# An antibody Fv against cytochrome c oxidase assembly factor 5

The starting design was an antibody Fv seated against a largely helical surface of bovine cytochrome c oxidase assembly factor 5. Every structure and outcome described here was predicted by a model, and none was measured.

Target: MPRYYEDKPEGGACAGVKEDLGLCLLQSDCVLKEGKSPRQCLKEGNCKALKYSFFECKRSMLDARSRFRGRKGY

Starting design: VH: QITLKESGPTLVKPTQTLTLTCTFSGFSLSTRAVIDSWIRQPPGKALEWLASILGGDRTFNNPSLKSRLTVTKDTSKNQVVLTMTNMDPVDTATYYCARIDFRNIELEFFAIWGQGTLVTVSS VL: DIQMTQSPSSLSTSVGDRVTITCRASQDIDDFLAWYQQKPGKAPKLLIYAADNLQSGVASRFSGSGSGTDFTFTISSLQPEDVATYFCQQGYTRHRTFGQGTKLEIK

Co-folded model of the target and the binder:
């Protein structure tokens, strides 16, 4: 069993929400019937609830890097 | 250590059916937010997308070849299989499997490729 | 289908020179464009994604720009190991299509 984000340096903290969003887009009529890419379908408003969940997760990570918790070297 | 490897015959006769297997190593196929694809390249020519399997169960084919192509995926064996019927000498090409991992939304392009296998169609 | 047209089809230049390759899409594809490097007998290697983003592990001399229909790939200072064929690919539709390639050689 691979470890979470420690084995996946890109965006691991939000990986679960991102995977859910990806699956939603891949099953959407925008991708399956209209022939558009998942990224284009996301921009057109598909999977809106998961899109907001993902962006809120990313915003939470950005706020964690900002001055809310202070600037610390790791 | 993520690798894809194509396997199957390197020589087929016209009208025969080609079956190629892409075997994935170094990561789990349990995730469904991926697109696994077959792409070919005739000698000296551009890459041509053939078919994809989305999230493990939905497939779509290049319209110019659609009835000739079948793609299946077996996550327990970490395999994606291409079947292409009624092979013709014009189908001679290097066949690649490749993956888009949608977990990186900014990366919707083929970052992971197999080494390719040359399939020659001749009598 | 979206047609991708590359220019030039081949290019021969000197080590250290700036190399520029263009790709044109038959319709607006936003920034949904990737650049690949392919060496003889090898699979393509992704260099640039989403028009101008450098893939992890790719040298900083490679860059991309553009949006809509016109895209540019640049090697700021050509190195001997950059001899290859370079392809663009649109990711706007699920029916991915590729440019015909630009063969890059060193004189």
């Amino acid at each position: 069993m691979p470890r979470y984000y420690e084995d996946k340096p890109e965006g691991g903290a939000c990986a679960g929400v991102k995977e859910d969003l990806g699956l939603c887009l891949l099953q959407s009529d925008c991708v399956l019937k209209e022939g558009k890419s998942p990224r284009q379908c996301l921009k057109e408003g598909n999977c809106k609830a998961l899109k907001y969940s993902f962006f809120e997760c990313k915003r939470s990570m950005l706020d964690a890097r900002s001055r809310f918790r202070g600037r610390k070297g790791y | 250590q993520i690798t894809l490897k194509e396997s199957g015959p390197t020589l087929v006769k016209p009208t025969q059916t080609l079956t190629l297997t892409c075997t994935f190593s170094g990561f789990s196929l349990s995730t469904r937010a991926v697109i696994d694809s077959w792409i070919r390249q005739p000698p000296g020519k551009a890459l041509e997308w053939l078919a994809s399997i989305l999230g493990g169960d939905r497939t779509f084919n290049n319209p110019s070849l659609k009835s000739r192509l079948t793609v299946t995926k077996d996550t327990s064996k970490n395999q994606v299989v291409l079947t292409m019927t009624n092979m013709d000498p014009v189908d001679t090409a290097t066949y690649y499997c490749a993956r888009i991992d949608f977990r990186n939304i900014e990366l919707e392009f083929f970052a992971i490729w197999g080494q390719g296998t040359l399939v020659t169609v001749s009598s | 289908d979206i047609q991708m047209t590359q220019s030039p089809s081949s290019l021969s230049t000197s080590v250290g020179d700036r190399v520029t390759i263009t790709c044109r899409a038959s319709q607006d594809i936003d920034d949904f464009l990737a650049w690949y490097q392919q060496k003889p007998g090898k699979a393509p290697k992704l260099l640039i994604y989403a028009a101008d983003n450098l893939q992890s592990g790719v040298a900083s001399r490679f860059s991309g720009s553009g949006s809509g229909t016109d895209f540019t790939f640049t090697i700021s200072s050509l190195q001997p190991e950059d001899v290859a064929t370079y392809f663009c690919q649109q990711g706007y539709t699920r029916h991915r299509t590729f440019g015909q390639g630009t063969k890059l050689e060193i004189k």

The prefixes H: and L: mark the binder's heavy and light chains, and unprefixed residues belong to the target. Numbering runs sequentially along each chain, without an antibody scheme.

The heavy chain covered the helix from Lys18 to Leu26 and reached Leu32, while its third loop, CDR-H3, also met Pro38 and Arg39. The light chain hydrogen-bonded along the stretch from Val31 to Ser37 and set two aspartates against Arg39 and Lys43.

## The light-chain loops and the tip of CDR-H3

The first design combined L: aspartate 30 to tyrosine with L: threonine 93 to alanine. The aspartate had formed a salt bridge with Lys43, and the threonine had grazed Gly35, Lys36 and Ser37. The pair appeared to leave predicted affinity lower. The model could not place the variant reliably, and neither substitution could be blamed alone.

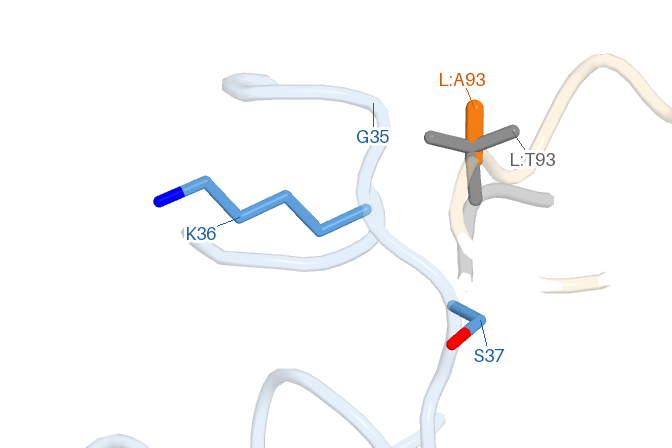
L: threonine 93 to alanine beside Gly35, Lys36 and Ser37, with the old side chain gray, the new one orange and target residues blue. The close-ups each come from a single predicted structure, whose polar contacts are dashed; some don't hold up in repeat predictions, and the text doesn't count them.

H: isoleucine 105 to phenylalanine enlarged a residue that only brushed Lys18. Modelled engagement remained steady. The ring made glancing contact with Pro9, which suggested that it had found little to pack against.

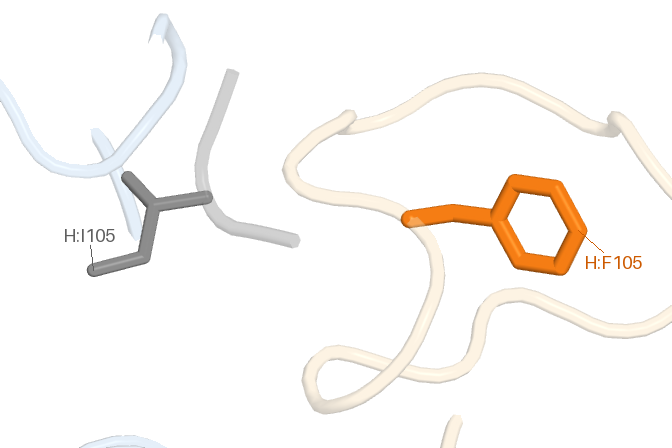
H: isoleucine 105 to phenylalanine, with the old binder laid onto the new pose and no target residue near enough to draw.

H: glutamate 106 to glutamine came with L: tyrosine 92 to glutamate. H:Glu106 had no stable partner, whereas L:Tyr92 lay against Gln40 and held Ser37 through backbone hydrogen bonds. Given both changes, the model expected diminished binding. No dependable pose emerged. Losing the ring may have unsettled those bonds, although that substitution was not tested separately.

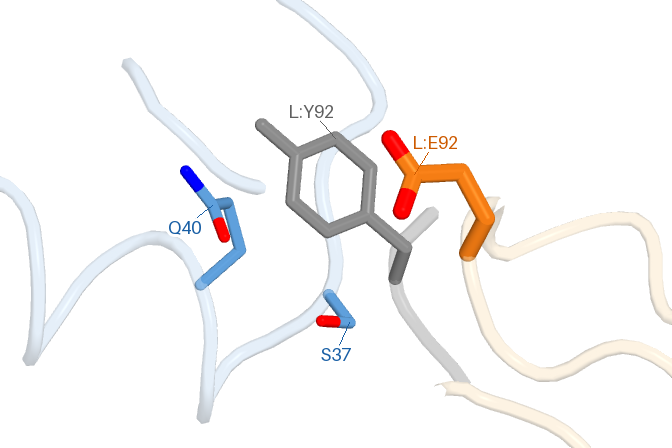
L: tyrosine 92 to glutamate beside Ser37 and Gln40.

H: isoleucine 105 to valine trimmed the side chain near Lys18. Computed binding was on a par with the parent's. Valine only skimmed Pro9 and Lys18, so the position seemed peripheral in this parent.

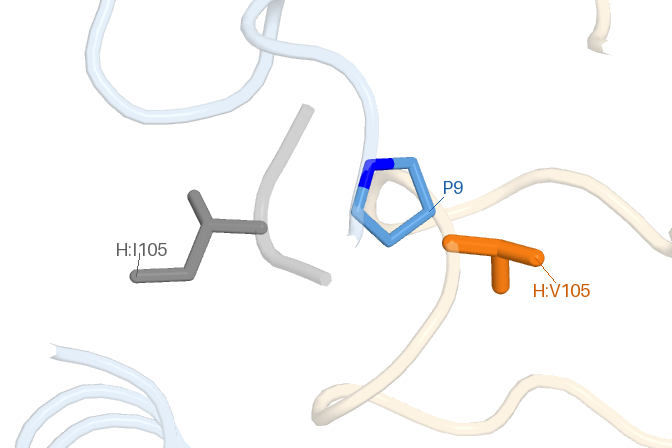
H: isoleucine 105 to valine near Pro9, with the old binder laid onto the new pose.

L: aspartate 30 to serine removed the charge that paired with Lys43. The predicted strength of binding persisted. Serine scarcely reached the lysine, so this salt bridge appeared dispensable. The first design's loss more likely arose from tyrosine's bulk, the change at L:Thr93, or both.

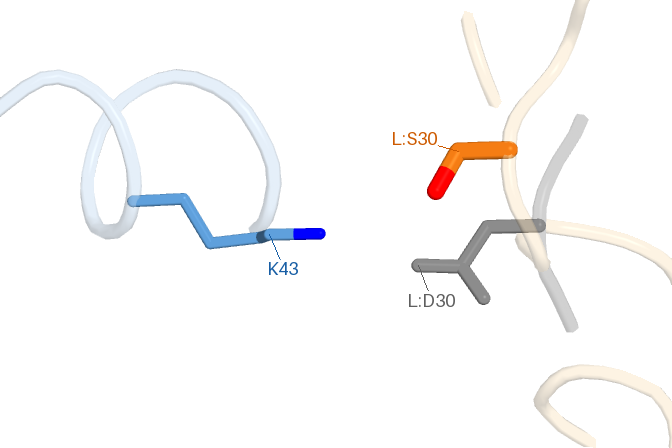
L: aspartate 30 to serine beside Lys43.

## The Glu19 helix and the backbone at Arg39

H: glutamate 108 to alanine cut back a side chain that rested on Pro38 and Arg39 and hydrogen-bonded to the Arg39 backbone. The substitution was predicted to weaken binding. The pose became uncertain, plausibly because a methyl group cannot accept that hydrogen bond.

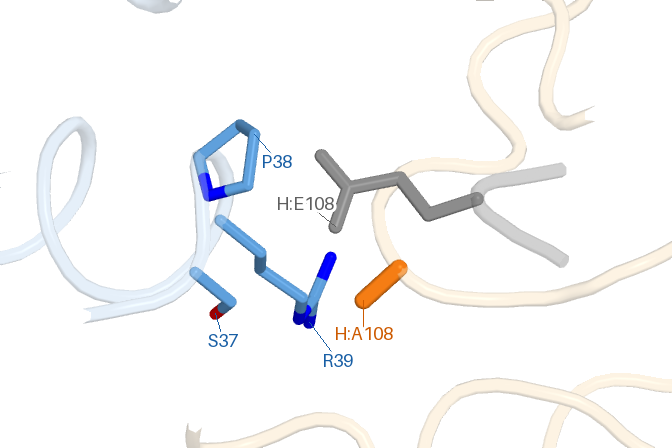
H: glutamate 108 to alanine beside Ser37, Pro38 and Arg39.

H: alanine 33 to histidine put a ring where a methyl group had met Glu19 and Gly22. This seemed to leave modelled affinity lower. No trustworthy placement was found. A glycine lets a partner approach a helix closely, and histidine probably needed more room than was available.

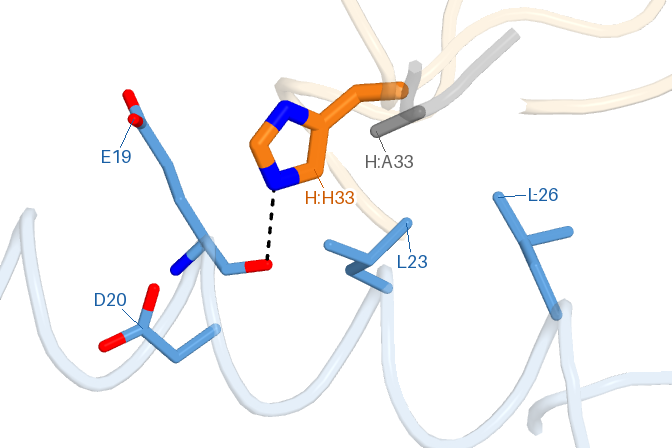
H: alanine 33 to histidine near Glu19, Asp20, Leu23 and Leu26, with the old binder laid onto the new pose.

H: arginine 32 to tyrosine was paired with L: arginine 94 to histidine. H:Arg32 had leaned on Leu23, while L:Arg94 had bonded to the backbones of Val31, Leu32 and Gly35. Predicted engagement faded. The model settled on no clear pose. Histidine may have lacked the reach for Val31 and Leu32, but either change could have been responsible.

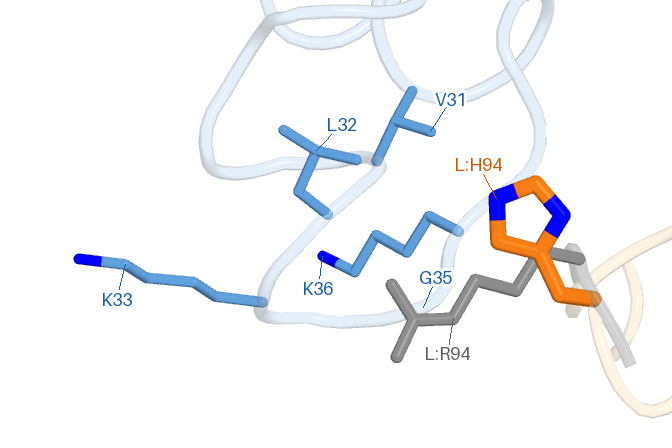
L: arginine 94 to histidine near Val31, Leu32 and Gly35.

H: arginine 103 to tyrosine replaced a residue that lay against Glu19 and bonded to Lys18 through its own backbone. The model expected unaltered binding. Tyrosine kept the Lys18 bond and added packing and a hydrogen bond at Pro9, perhaps an even trade for Glu19.

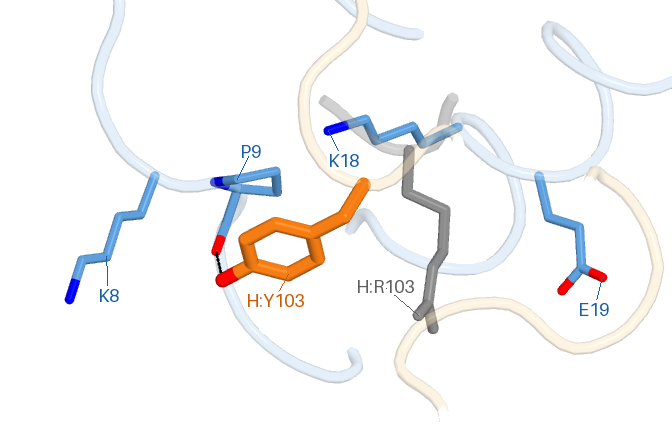
H: arginine 103 to tyrosine among Lys8, Pro9, Lys18 and Glu19.

H: glutamate 108 to aspartate shortened the acid at Pro38 and Arg39 by one methylene. The computed result was a gain over the parent, and this design took its place. Aspartate kept the bond to the Arg39 backbone and added one to Ser37. Nearby, H:Ile105 settled onto Leu25 and Pro38, and H:Glu106 formed a salt bridge with Arg39. The shorter side chain probably drew the loop closer to the target.

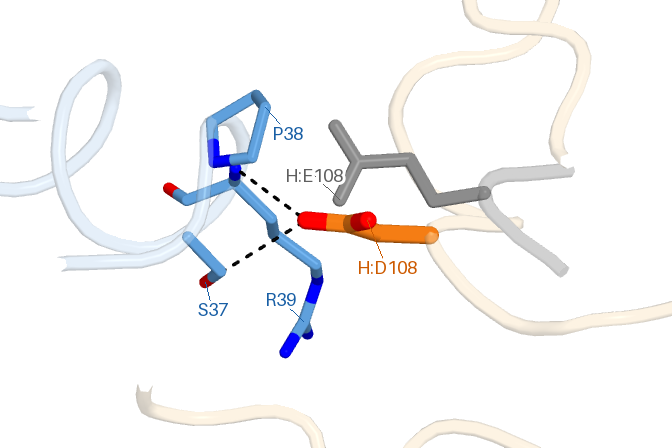
H: glutamate 108 to aspartate beside Ser37, Pro38 and Arg39.

## The nonpolar surface at Leu26, Leu32 and Pro38

H: arginine 58 to phenylalanine and L: arginine 94 to tryptophan changed, respectively, a contact with Leu32 and the bonds to Val31, Leu32 and Gly35. The predicted strength of binding held. Phenylalanine stayed on Leu32, while tryptophan covered Lys36 to Pro38 and bonded to the Lys36 backbone. The pose shifted, and CDR-H1 exchanged contacts at Glu19 for others at Tyr4, so gains and losses may have cancelled.

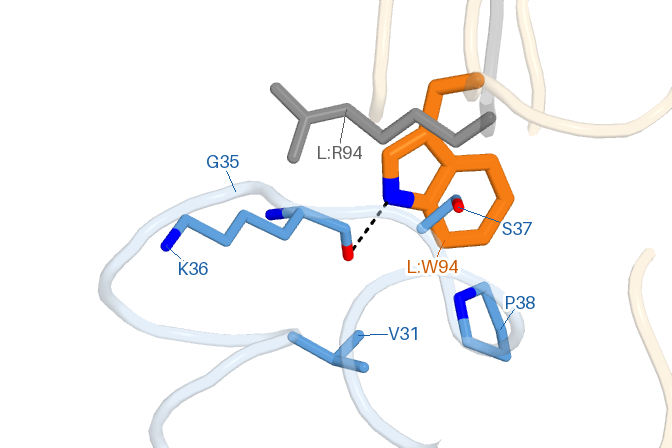
L: arginine 94 to tryptophan near Lys36, Ser37 and Pro38, with the old binder laid onto the new pose.

H: leucine 54 to tyrosine accompanied H: arginine 103 to glutamine. The leucine had touched Leu26, and the arginine's backbone had bonded to Lys18. Together they were predicted to leave binding unchanged. Tyrosine reached Val31 as well as Leu26, but glutamine lost the Lys18 bond and H:Ile105 moved off Leu25 and Pro38, possibly offsetting the added packing.

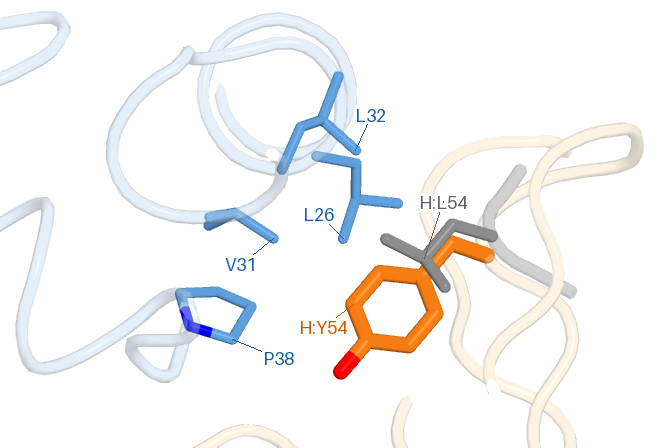
H: leucine 54 to tyrosine among Leu26, Val31, Leu32 and Pro38.

H: phenylalanine 102 to leucine exchanged the ring against Leu26 and Pro38 for a smaller, branched side chain. Predicted affinity came out far higher, and the design became the parent. Leucine touched the same two residues, and H:Asp108 gained packing against Pro38. The contacts hardly explained so large an effect, though leucine may have fitted the space with less strain.

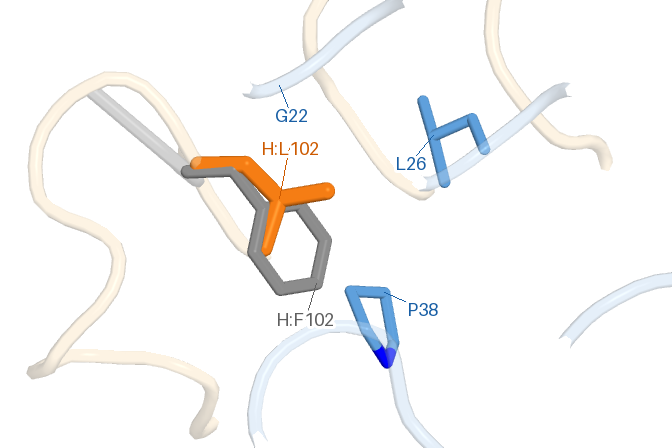
H: phenylalanine 102 to leucine among Gly22, Leu26 and Pro38.

H: valine 34 to leucine lengthened a residue at the fringe of Leu26. Modelled engagement stayed level. Leucine remained just as marginal, so the extra carbon presumably added little to the interface.

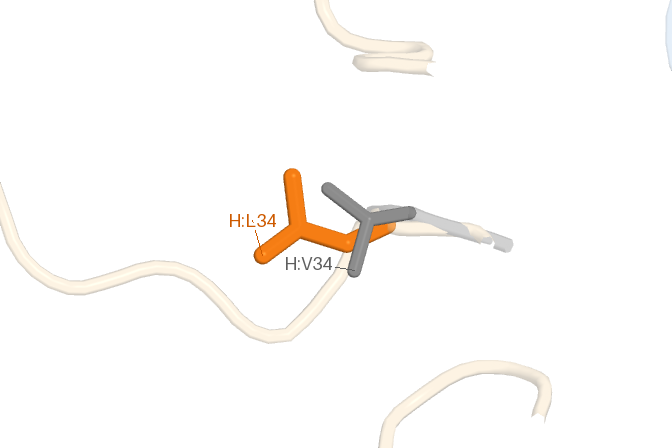
H: valine 34 to leucine, with no target residue near enough to draw.

## Around Arg39 and Lys43

H: glutamate 106 to tyrosine and L: aspartate 31 to tyrosine replaced acids that each formed a salt bridge with Arg39. Given this pair, the model expected weaker binding. H:Tyr106 lay against Arg39 and bonded to it through its backbone, while L:Tyr31 hardly met Arg39 or Lys43. Aromatic contact apparently could not replace charge pairing, although the share of each substitution was unknown.

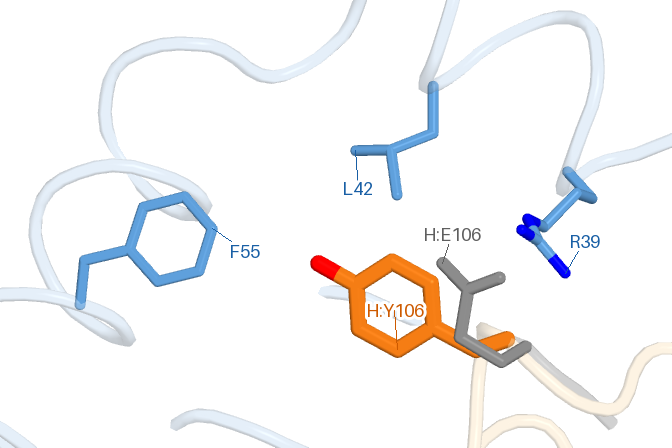
H: glutamate 106 to tyrosine near Arg39, Leu42 and Phe55.

H: isoleucine 105 to valine recurred, now with the isoleucine nestled against Leu25, Pro38, Arg39 and Leu42. Computed binding matched the parent's. Valine gave up Pro38, gained Leu21 and kept the rest, suggesting that either branched side chain suited this patch.

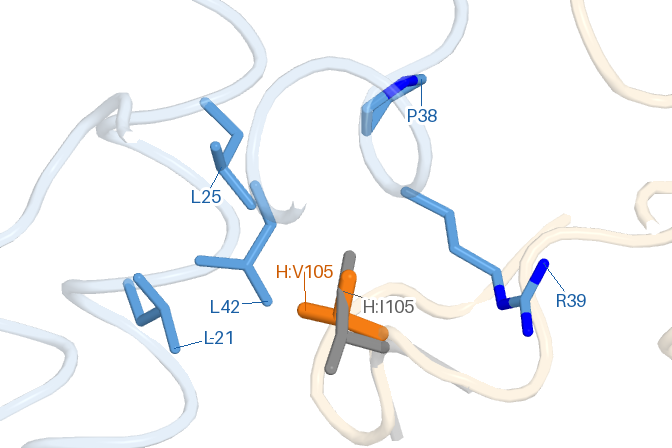
H: isoleucine 105 to valine among Leu21, Leu25, Pro38, Arg39 and Leu42.

H: arginine 58 to asparagine was combined with L: phenylalanine 32 to aspartate. The arginine had touched Leu32, and the ring had lain across Arg39, Gln40 and Lys43. The predicted strength of binding grew slightly, and both substitutions were carried forward. Asparagine retained Leu32, L:Asp32 formed salt bridges with Arg39 and Lys43, and L:Asp31 also reached Lys43. Better charge matching was a plausible cause, to which both removing an arginine and adding an acid could have contributed.

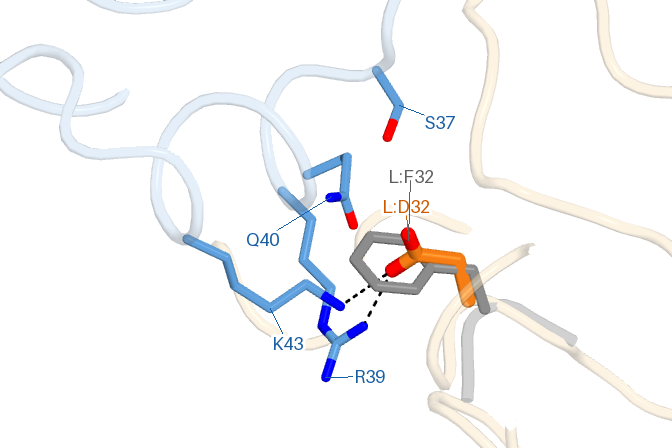
L: phenylalanine 32 to aspartate beside Ser37, Arg39, Gln40 and Lys43.

H: threonine 31 to isoleucine and L: aspartate 32 to asparagine altered a hydrogen-bond partner of Glu19 and the acid bridging Arg39 and Lys43. Binding was predicted to stay about the same, and the parent was retained. Isoleucine rested on Glu19, and asparagine hydrogen-bonded to Arg39 and Gln40. A neutral polar group may therefore have sufficed in place of L:Asp32, unless the isoleucine masked a loss.

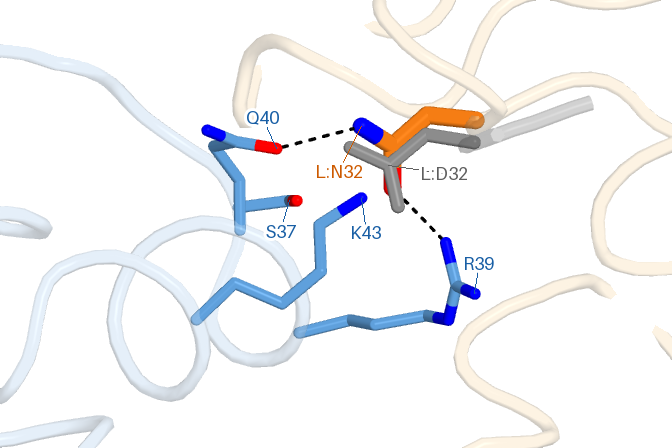
L: aspartate 32 to asparagine beside Ser37, Arg39, Gln40 and Lys43.

## The interface as a whole

The best design carried H:Asn58, H:Leu102, H:Asp108 and L:Asp32. Its interface was modelled with confidence, and its predicted binding was far better than that of the starting design.

Best design: VH: QITLKESGPTLVKPTQTLTLTCTFSGFSLSTRAVIDSWIRQPPGKALEWLASILGGDNTFNNPSLKSRLTVTKDTSKNQVVLTMTNMDPVDTATYYCARIDLRNIELDFFAIWGQGTLVTVSS VL: DIQMTQSPSSLSTSVGDRVTITCRASQDIDDDLAWYQQKPGKAPKLLIYAADNLQSGVASRFSGSGSGTDFTFTISSLQPEDVATYFCQQGYTRHRTFGQGTKLEIK

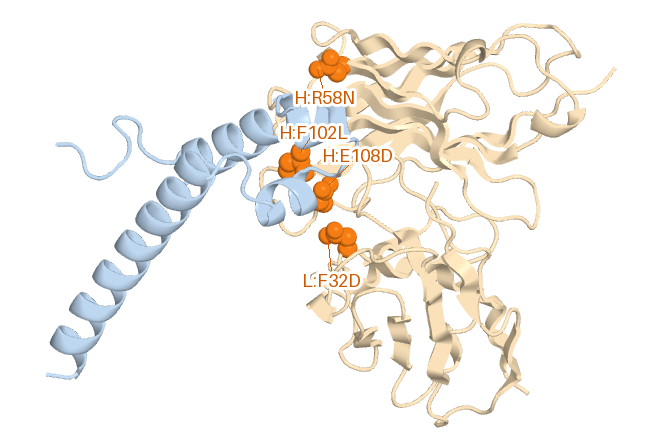
The final complex, with the target pale blue, the binder pale orange and side chains that differ from the start as orange spheres.

The predictions most clearly favored a close fit around Pro38: leucine over phenylalanine at H:102, against Leu26 and Pro38, and a short acid at H:108, bonding to Ser37 and the Arg39 backbone. They also favored a small residue at H:33 opposite Gly22, and accepted isoleucine or valine at H:105. Paired substitutions pointed, less firmly, to acids at H:106 and L:31 facing Arg39, an acidic or polar residue at L:32, and tyrosine at L:92.

Positions H:34, H:103 and L:30 each tolerated a substitution without predicted benefit. The changes to avoid were bulk at H:33, loss of the hydrogen-bonding side chain at H:108, and exchanging the acids around Arg39 together for aromatic rings.